# Designing a minibinder against a bacterial peptidyl-prolyl cis-trans isomerase

The binder covered a surface of a bacterial peptidyl-prolyl cis-trans isomerase made of strands, a short helix and the loops around them. The strands and helix displayed mostly hydrophobic side chains, whereas the loops were largely polar. All structures and outcomes described here were computed, not measured.

Target sequence: MPAAHILMTTTVGPMTLELDAENAPKTVENFLSYVADGFYDGTIFHRVIDNFMIQGGGFTADMEQKETKAPIENEANNGLKNAHGTIAMARTQDPHSATAQFFINVQDNDFLNHTGENMQGWGYTVFGKVTQGEDVLDKIRCVQTGGQAGHQDVPVEPIIIESVTVIDD

Starting binder, 74 residues: RAEEIAELKPRLASVLRSLIRKGIPEKAVRWAAEQLSEPDAEYFYRVIEIKREYPDAEEALRKLEEYLEEKARQ

The two are predicted to dock like this:
Amino acid sequence: MPAAHILMTTTVGPMTLELDAENAPKTVENFLSYVADGFYDGTIFHRVIDNFMIQGGGFTADMEQKETKAPIENEANNGLKNAHGTIAMARTQDPHSATAQFFINVQDNDFLNHTGENMQGWGYTVFGKVTQGEDVLDKIRCVQTGGQAGHQDVPVEPIIIESVTVIDD
Amino acid sequence: RAEEIAELKPRLASVLRSLIRKGIPEKAVRWAAEQLSEPDAEYFYRVIEIKREYPDAEEALRKLEEYLEEKARQ
Repeated sequence: MPAAHILMTTTVGPMTLELDAENAPKTVENFLSYVADGFYDGTIFHRVIDNFMIQGGGFTADMEQKETKAPIENEANNGLKNAHGTIAMARTQDPHSATAQFFINVQDNDFLNHTGENMQGWGYTVFGKVTQGEDVLDKIRCVQTGGQAGHQDVPVEPIIIESVTVIDD
Repeated sequence: RAEEIAELKPRLASVLRSLIRKGIPEKAVRWAAEQLSEPDAEYFYRVIEIKREYPDAEEALRKLEEYLEEKARQ
């Protein structure tokens, strides 16, 4: 059972996540390729909506979007649910368009779950969960947000992902 | 196509009802609607309008059912 453990260190504290390579293999491989590149270092949580999710991994603190690798196949049909504390891939309207951006659910978001292989039903691929650092999630979800650079729900004080590293158990 | 649409409506209706029953925030509904194409996005925006007009969940659900019945007749 291949599981990958990562440490995500942020300006408000660390979180440990367990990634589900068994049920989301392409998604985990893609995420870890960005980790190995140091891609997430210096990115922010650029969209934070209390009672929903926190989204990051695509923008710098200057609100400039970083260039990404090719999009990946949607794996939301893997049976994992968008429950509180799970990490999932953000994407565009095309179900098979996820690249680097992810979100962490801060509520059970059943309406995001896969219901069928069609545009409205594909949902969002869950590929892991927070195993330590729930207090950090709570700090992030509650920050003051506003509009910035044409984006909504942006933390007024940037919450920066300082590093993402693979950790051995 | 008509059979495919008929199969999708019960699942869509269930999702829309849960947006109201679970008190999903307007911003979350909008986030999800932005990720959909028409005509499915229209249903999510209508839920936003219903929740704004009818903050009470039971009343909002009744209005959603009226809307869904109207759409089914079209």

At the start, the binder's third helix set Trp31 among the target's Arg47, Phe52, Met53, Phe103, Leu112 and Tyr124, while its second helix lay against target Phe111. Binder Lys22, Lys27 and Glu34 formed salt bridges with target Asp110, Asp153 and Arg47, respectively. Each round altered the best design so far, called the incumbent, and was judged against it.

Round 1. With I24V, the binder was predicted to bind the target more readily. This loop residue rested against target Phe111 both before and after losing a carbon, and elsewhere the backbone of binder Leu36 lost its hydrogen bond to target Gln93. These contacts did not explain the gain. The variant became the incumbent.

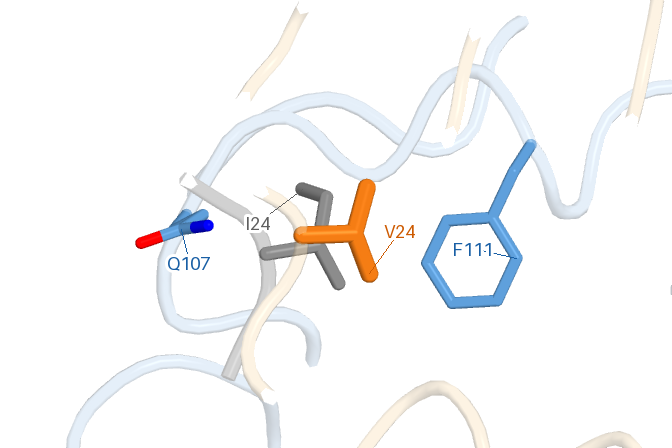
I24V beside target Gln107 and Phe111, with the old side chain in gray, the new one in orange and the target's residues in blue. Each close-up shows one of several predicted models, with close polar atoms joined by dashes; the text goes by what most predictions agree on, which may be fewer bonds.

Round 2. The predicted effect of V24L was much weaker binding. Valine had touched target Phe111, but the leucine variant could not be placed on the target with confidence. Leucine is longer and branches farther from the backbone, though without a reliable structure the cause remained unknown. Val24 stayed.

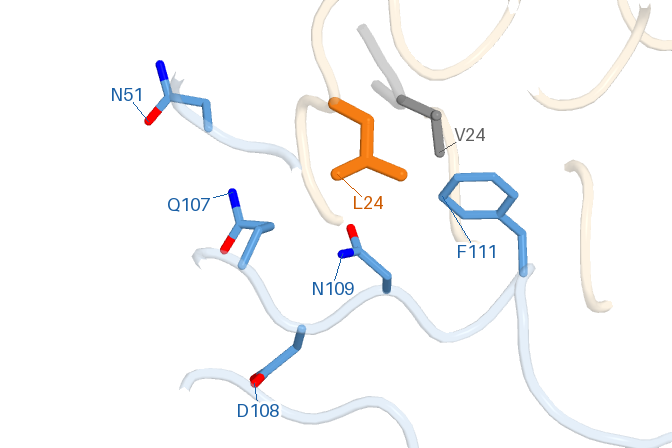
V24L near target Asn51, Gln107 and Phe111.

Round 3. Modelled binding after L12I, E34S and D40A was far weaker, and no dependable complex emerged. In the incumbent, Glu34 had paired with target Arg47, Asp40 had lain against target Gln120, and Leu12 had grazed that same glutamine. Serine cannot form a salt bridge, which offered one plausible cause, but the three changes were not separated. All were discarded.

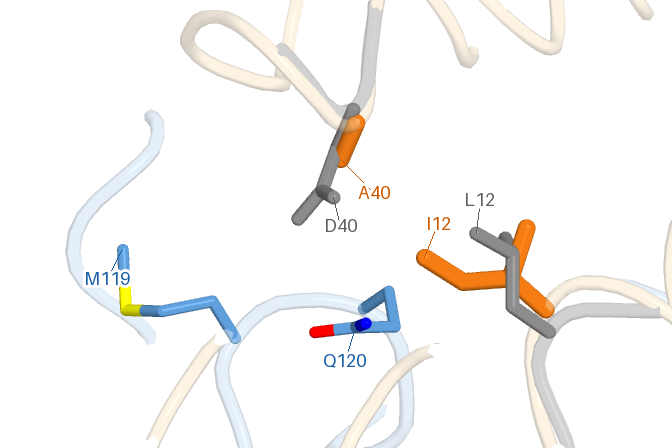
D40A and L12I near target Met119 and Gln120, with the variant laid onto the earlier design's pose.

Round 4. A binder carrying A13S, V24L and K27S outperformed the incumbent in the prediction and replaced it. In the third helix, Ser27 stayed against target Ile49 and made a hydrogen bond to target Asp153 in place of the lysine's salt bridge. Leu24 met target Phe111, and Ser13 had no consistent partner. Binder Val15 gained contact with Phe111 as Ala28 lost it, and Trp31 parted from target Phe103. The leucine that had fared so badly alone was thus accommodated here, suggesting that its effect depended on the accompanying changes.

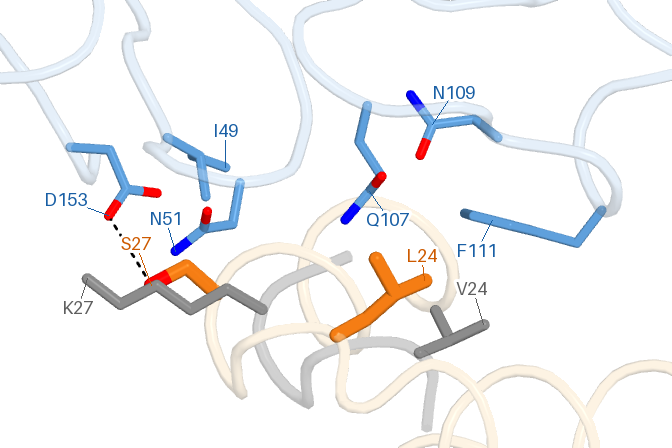
K27S and V24L with target Ile49, Asn51, Phe111 and Asp153.

Round 5. Swapping in A32L gave a stronger predicted binder, which was carried forward. Alanine at this third-helix position had scarcely reached target Phe111, whereas leucine packed against the ring. Better burial of that hydrophobic surface was the probable benefit. Elsewhere, binder Arg30 gained a hydrogen bond to target Gln152, while Val15 and Trp31 lost touch with target Phe111 and Leu112, respectively.

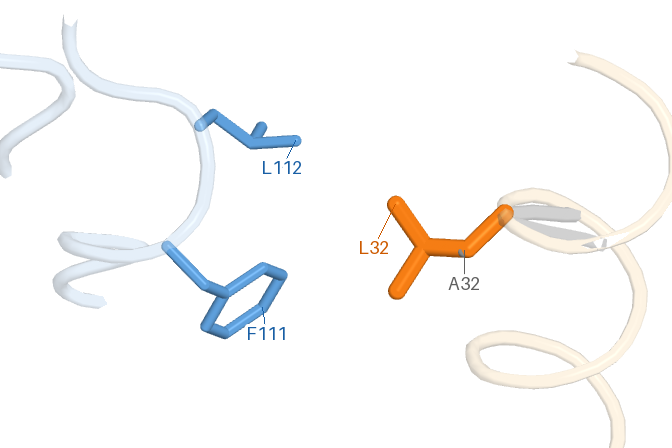
A32L beside target Phe111 and Leu112.

Round 6. With S27R and R30N, the binder was expected to bind far less readily. Arg27 looked well supplied, keeping contact with target Ile49 and forming a salt bridge to Asp153 and a hydrogen bond to Thr145. However, binder Asn30 only brushed target Arg47 and Gln152, without the hydrogen bond that the longer arginine had made. That loss may have mattered, although neither change was tested alone. Both were dropped.

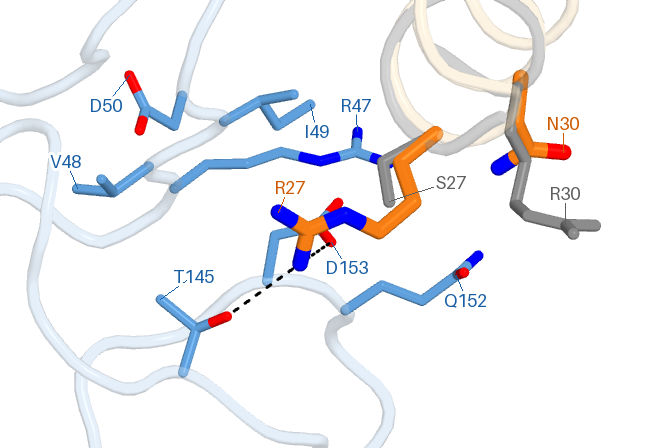
S27R and R30N among target Arg47, Ile49, Thr145, Gln152 and Asp153.

Round 7. The computed effect of L19M was weaker binding. From the second helix, leucine had leaned on target Phe111, but methionine made no lasting contact with the target. Since both are hydrophobic, leucine's branched shape probably suited the ring better than a flexible, unbranched chain did. Leu19 was retained.

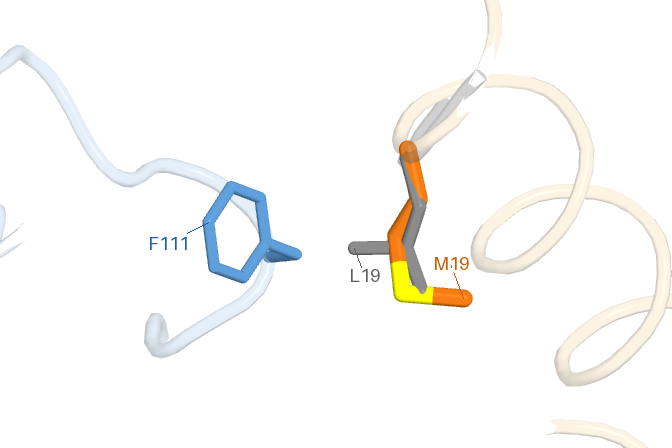
L19M beside target Phe111.

Round 8. Predicted binding after L8R, A28V and E34K was much weaker, with no trustworthy placement of the binder. The original residues had contacted target Gln120, Phe52 and Arg47, in that order. Lysine would have brought a positive charge toward Arg47, and valine might have crowded Phe52, but the blame could not be divided among the changes. The incumbent stood.

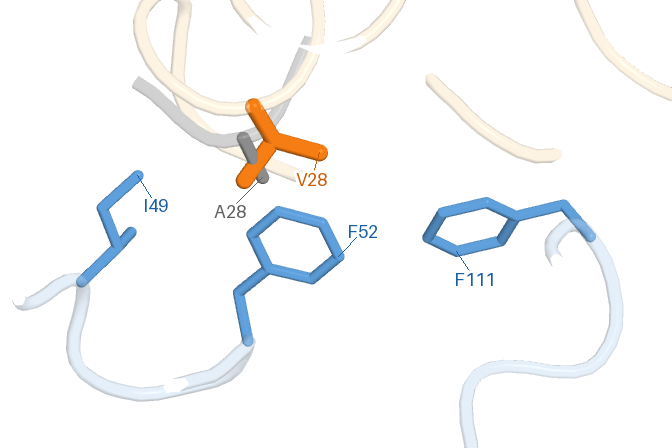
A28V with target Ile49, Phe52 and Phe111.

Round 9. A variant with L24V and P25Y fell far short of the incumbent in the calculation and was set aside. In this binder loop, Leu24 had touched target Phe111 and Pro25 target Asn51; the variant's position was too uncertain to assign new contacts. Valine had served earlier, so suspicion fell on the exchange of a rigid proline for a bulky tyrosine, although position 24 had already seemed sensitive to context.

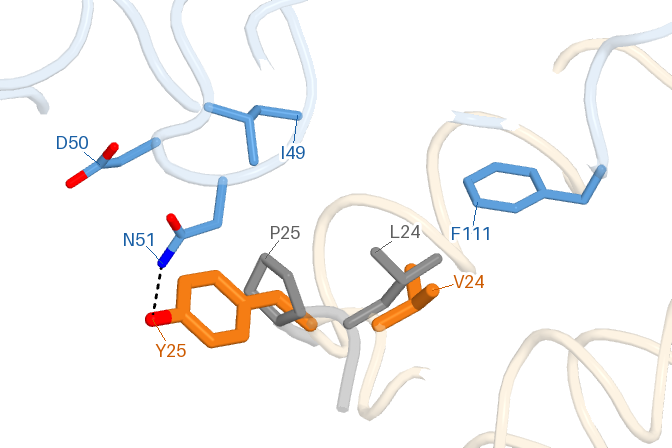
P25Y and L24V near target Ile49, Asp50, Asn51 and Phe111.

Round 10. Introducing Q35D and L36Y produced a stronger binder in the model, and both changes were kept. The old residues had only skimmed the target. At the end of the third helix, Asp35 now lay against target Tyr124 and hydrogen-bonded to it, a natural pairing of carboxylate and phenol. In the following loop, Tyr36 packed against target Gln120 and hydrogen-bonded to its backbone, while its own backbone bonded to target Gln93. Farther away, binder Ser18, Lys22 and Leu24 gained contacts with target Phe111, the Asp108 backbone and Phe52, respectively. Either change, or both, could have brought the gain.

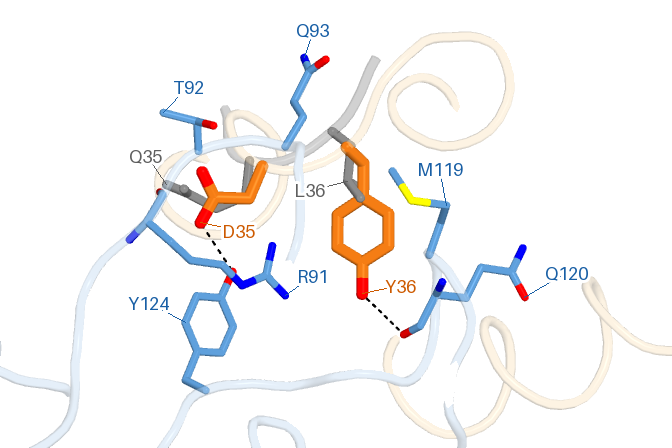
Q35D and L36Y among target Arg91, Gln93, Gln120 and Tyr124.

Round 11. With E7L and K63R, the binder was predicted to bind about as before. Neither position, in the first and fifth helices respectively, held a steady contact with the target in either form. Binder Tyr36 lost its hydrogen bond to the backbone of target Gln120 at no evident cost. The changes were not adopted.

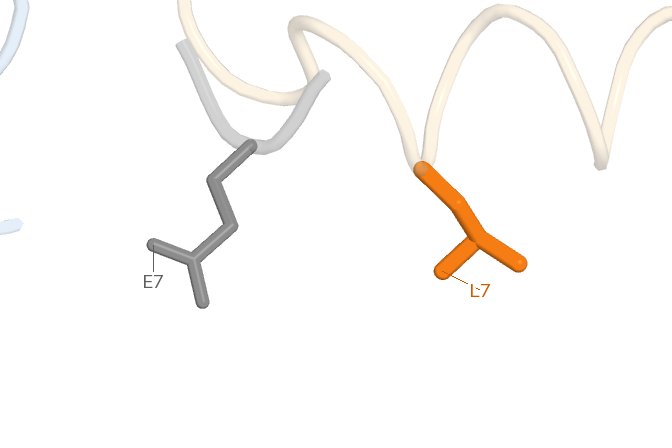
E7L, with the old binder laid onto the new pose and no target residue close enough to be drawn.

Round 12. The expected effect of E34D and Y36I was a large loss of binding. Asp34 preserved the salt bridge to target Arg47, but Ile36 gave up the tyrosine's hydrogen bonds and its packing against target Gln120, and merely grazed Gln93. Binder Ser18, Leu24 and Leu32 also came away from target Phe111, Phe52 and Tyr124, respectively. The contacts pointed to removal of the tyrosine as the likelier cause. Neither change was kept.

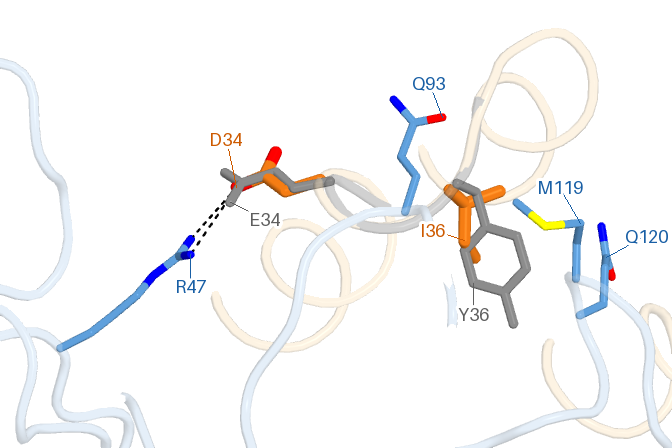
Y36I and E34D with target Arg47, Gln93, Met119 and Gln120.

Round 13. Computed binding after E34R and D35E was far weaker, and the pair was rejected. Glu35 maintained the aspartate's interactions with target Tyr124. Arg34 gained a backbone hydrogen bond to target Gln93, but put a positive charge next to target Arg47 where a salt bridge had been, so repulsion was a reasonable inference. Binder Leu24, Trp31 and Leu32 also lost their respective contacts with target Phe52, Ile49 and Tyr124.

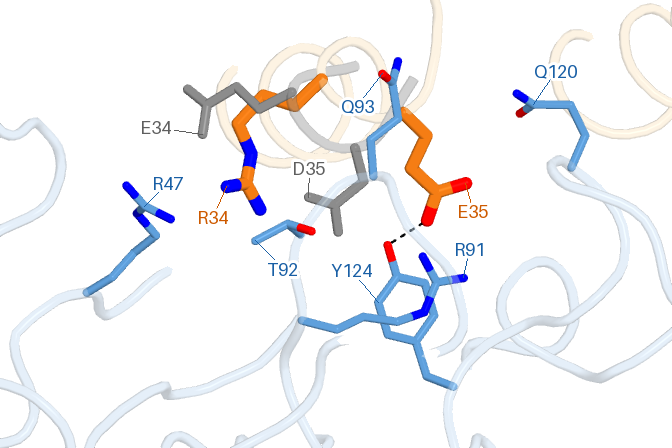
D35E and E34R near target Arg47, Gln93 and Tyr124.

Round 14. A binder with P25N and A28R was predicted to underperform the incumbent by a wide margin, and it had no convincing bound arrangement. Pro25 had lightly touched target Ile49, Asp50 and Asn51, and Ala28 had sat against target Phe52. A long, charged arginine may have fitted poorly at that ring, or the loop may have loosened without its proline. The incumbent remained.

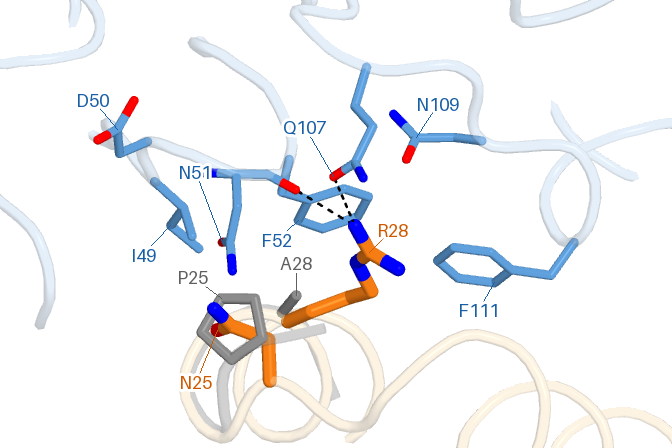
A28R and P25N near target Ile49, Asn51, Phe52 and Phe111.

Round 15. Swapping in R11Q and E38P yielded a stronger predicted binder and a new incumbent. In the second helix, Arg11 had made only glancing contact with target Thr115, Gly116 and Asn118, whereas Gln11 settled against Gln120 and Gly121 of the same target loop. Binder Leu8 lost its contact with Gln120. The shorter, neutral glutamine may have fitted the loop better. Position 38 had no regular target partner before or after, but proline might have helped by stiffening the start of the fourth helix.

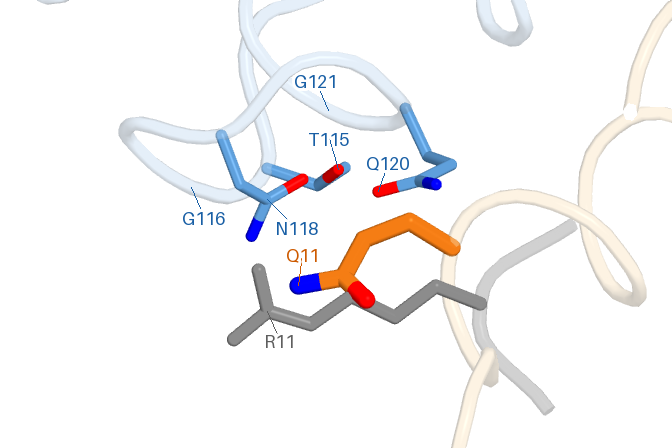
R11Q beside target Thr115, Gly116, Asn118, Gln120 and Gly121.

Round 16. With K9M, Q11E and E34D, the binder was expected to bind much as before, so the incumbent was kept. Glu11 retained the glutamine's contacts, reached target Thr115 and hydrogen-bonded to target Asn118. Loop position 9 had no stable partner, and binder Leu32 lost contact with target Tyr124. Asp34 again paired with target Arg47, suggesting that the shorter acid was tolerable and strengthening the case against Y36I in round 12, although opposing effects could have cancelled here.

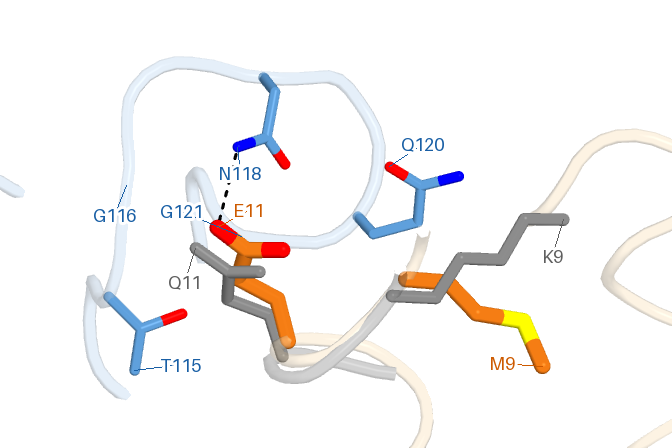
Q11E and K9M with target Thr115, Asn118, Gln120 and Gly121.

Round 17. The predicted effect of A28I was far weaker binding. Isoleucine touched target Phe111 as well as Phe52, but binder Ser18 and Leu19 lost Phe111, and Gln11 lost target Gly121. New contacts from binder Val15 to target Gln120, and from binder Asp35 and Tyr36 to target Gln93, did not compensate. The larger side chain apparently acted as a wedge that shifted the second helix on the target. Ala28 stayed.

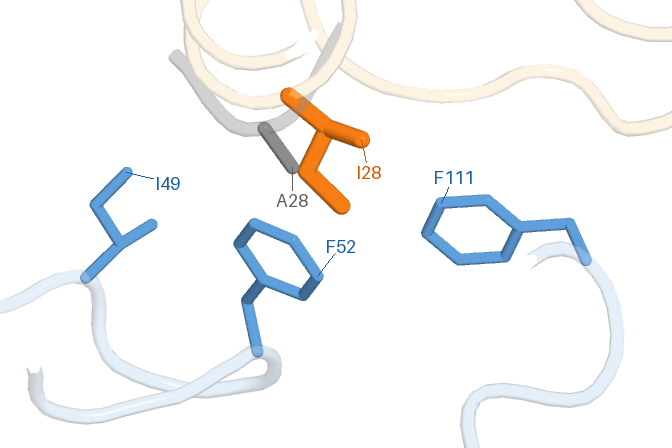
A28I with target Ile49, Phe52 and Phe111.

The best design was the incumbent from round 15, which was predicted to bind far better than the starting binder and had a confidently modelled interface. It differed from the start by R11Q, A13S, I24L, K27S, A32L, Q35D, L36Y and E38P.

Final binder: RAEEIAELKPQLSSVLRSLIRKGLPESAVRWLAEDYSPPDAEYFYRVIEIKREYPDAEEALRKLEEYLEEKARQ

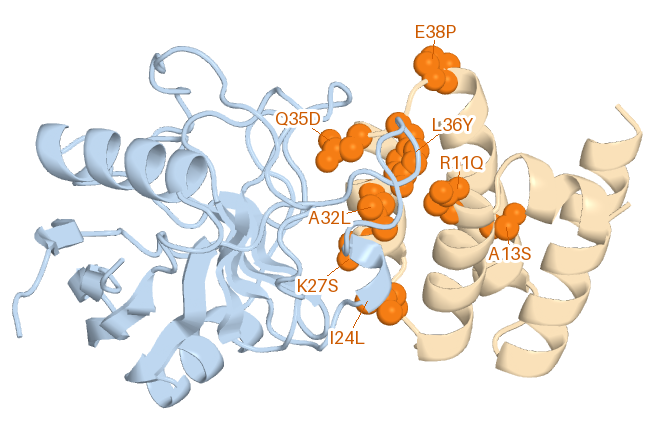
The whole final complex, with the target in pale blue, the binder in pale orange and the side chains that differ from the start as orange spheres.

The predictions favored a hydrophobic center with closely matched side-chain sizes. Binder Trp31, never varied, lay among target Arg47, Ile49, Phe52, Met53, Phe103 and Tyr124 and hydrogen-bonded to Gln55. Binder Val15, Ser18, Leu19, Lys22, Leu24 and Leu32 surrounded target Phe111. Single changes supported leucine at binder positions 19 and 32 and a small alanine at 28, facing target Phe52, while the preference at 24 depended on context.

Around that center, the predictions favored polar partners: an acid at binder position 34 for target Arg47, Asp35 for target Tyr124, and Tyr36 and Gln11 for the target loop bearing Gln120. The best design also kept Ser27 against target Ile49, Arg30 bonded to target Gln152, and Lys22 paired with target Asp110. These preferences were less certain, because Lys22 was never varied and the others changed only in combination. The substitutions to avoid were those that accompanied predicted losses: added bulk at binder position 28, a positive or neutral residue at 34, methionine at 19, and replacement of Pro25, Arg30 or Tyr36.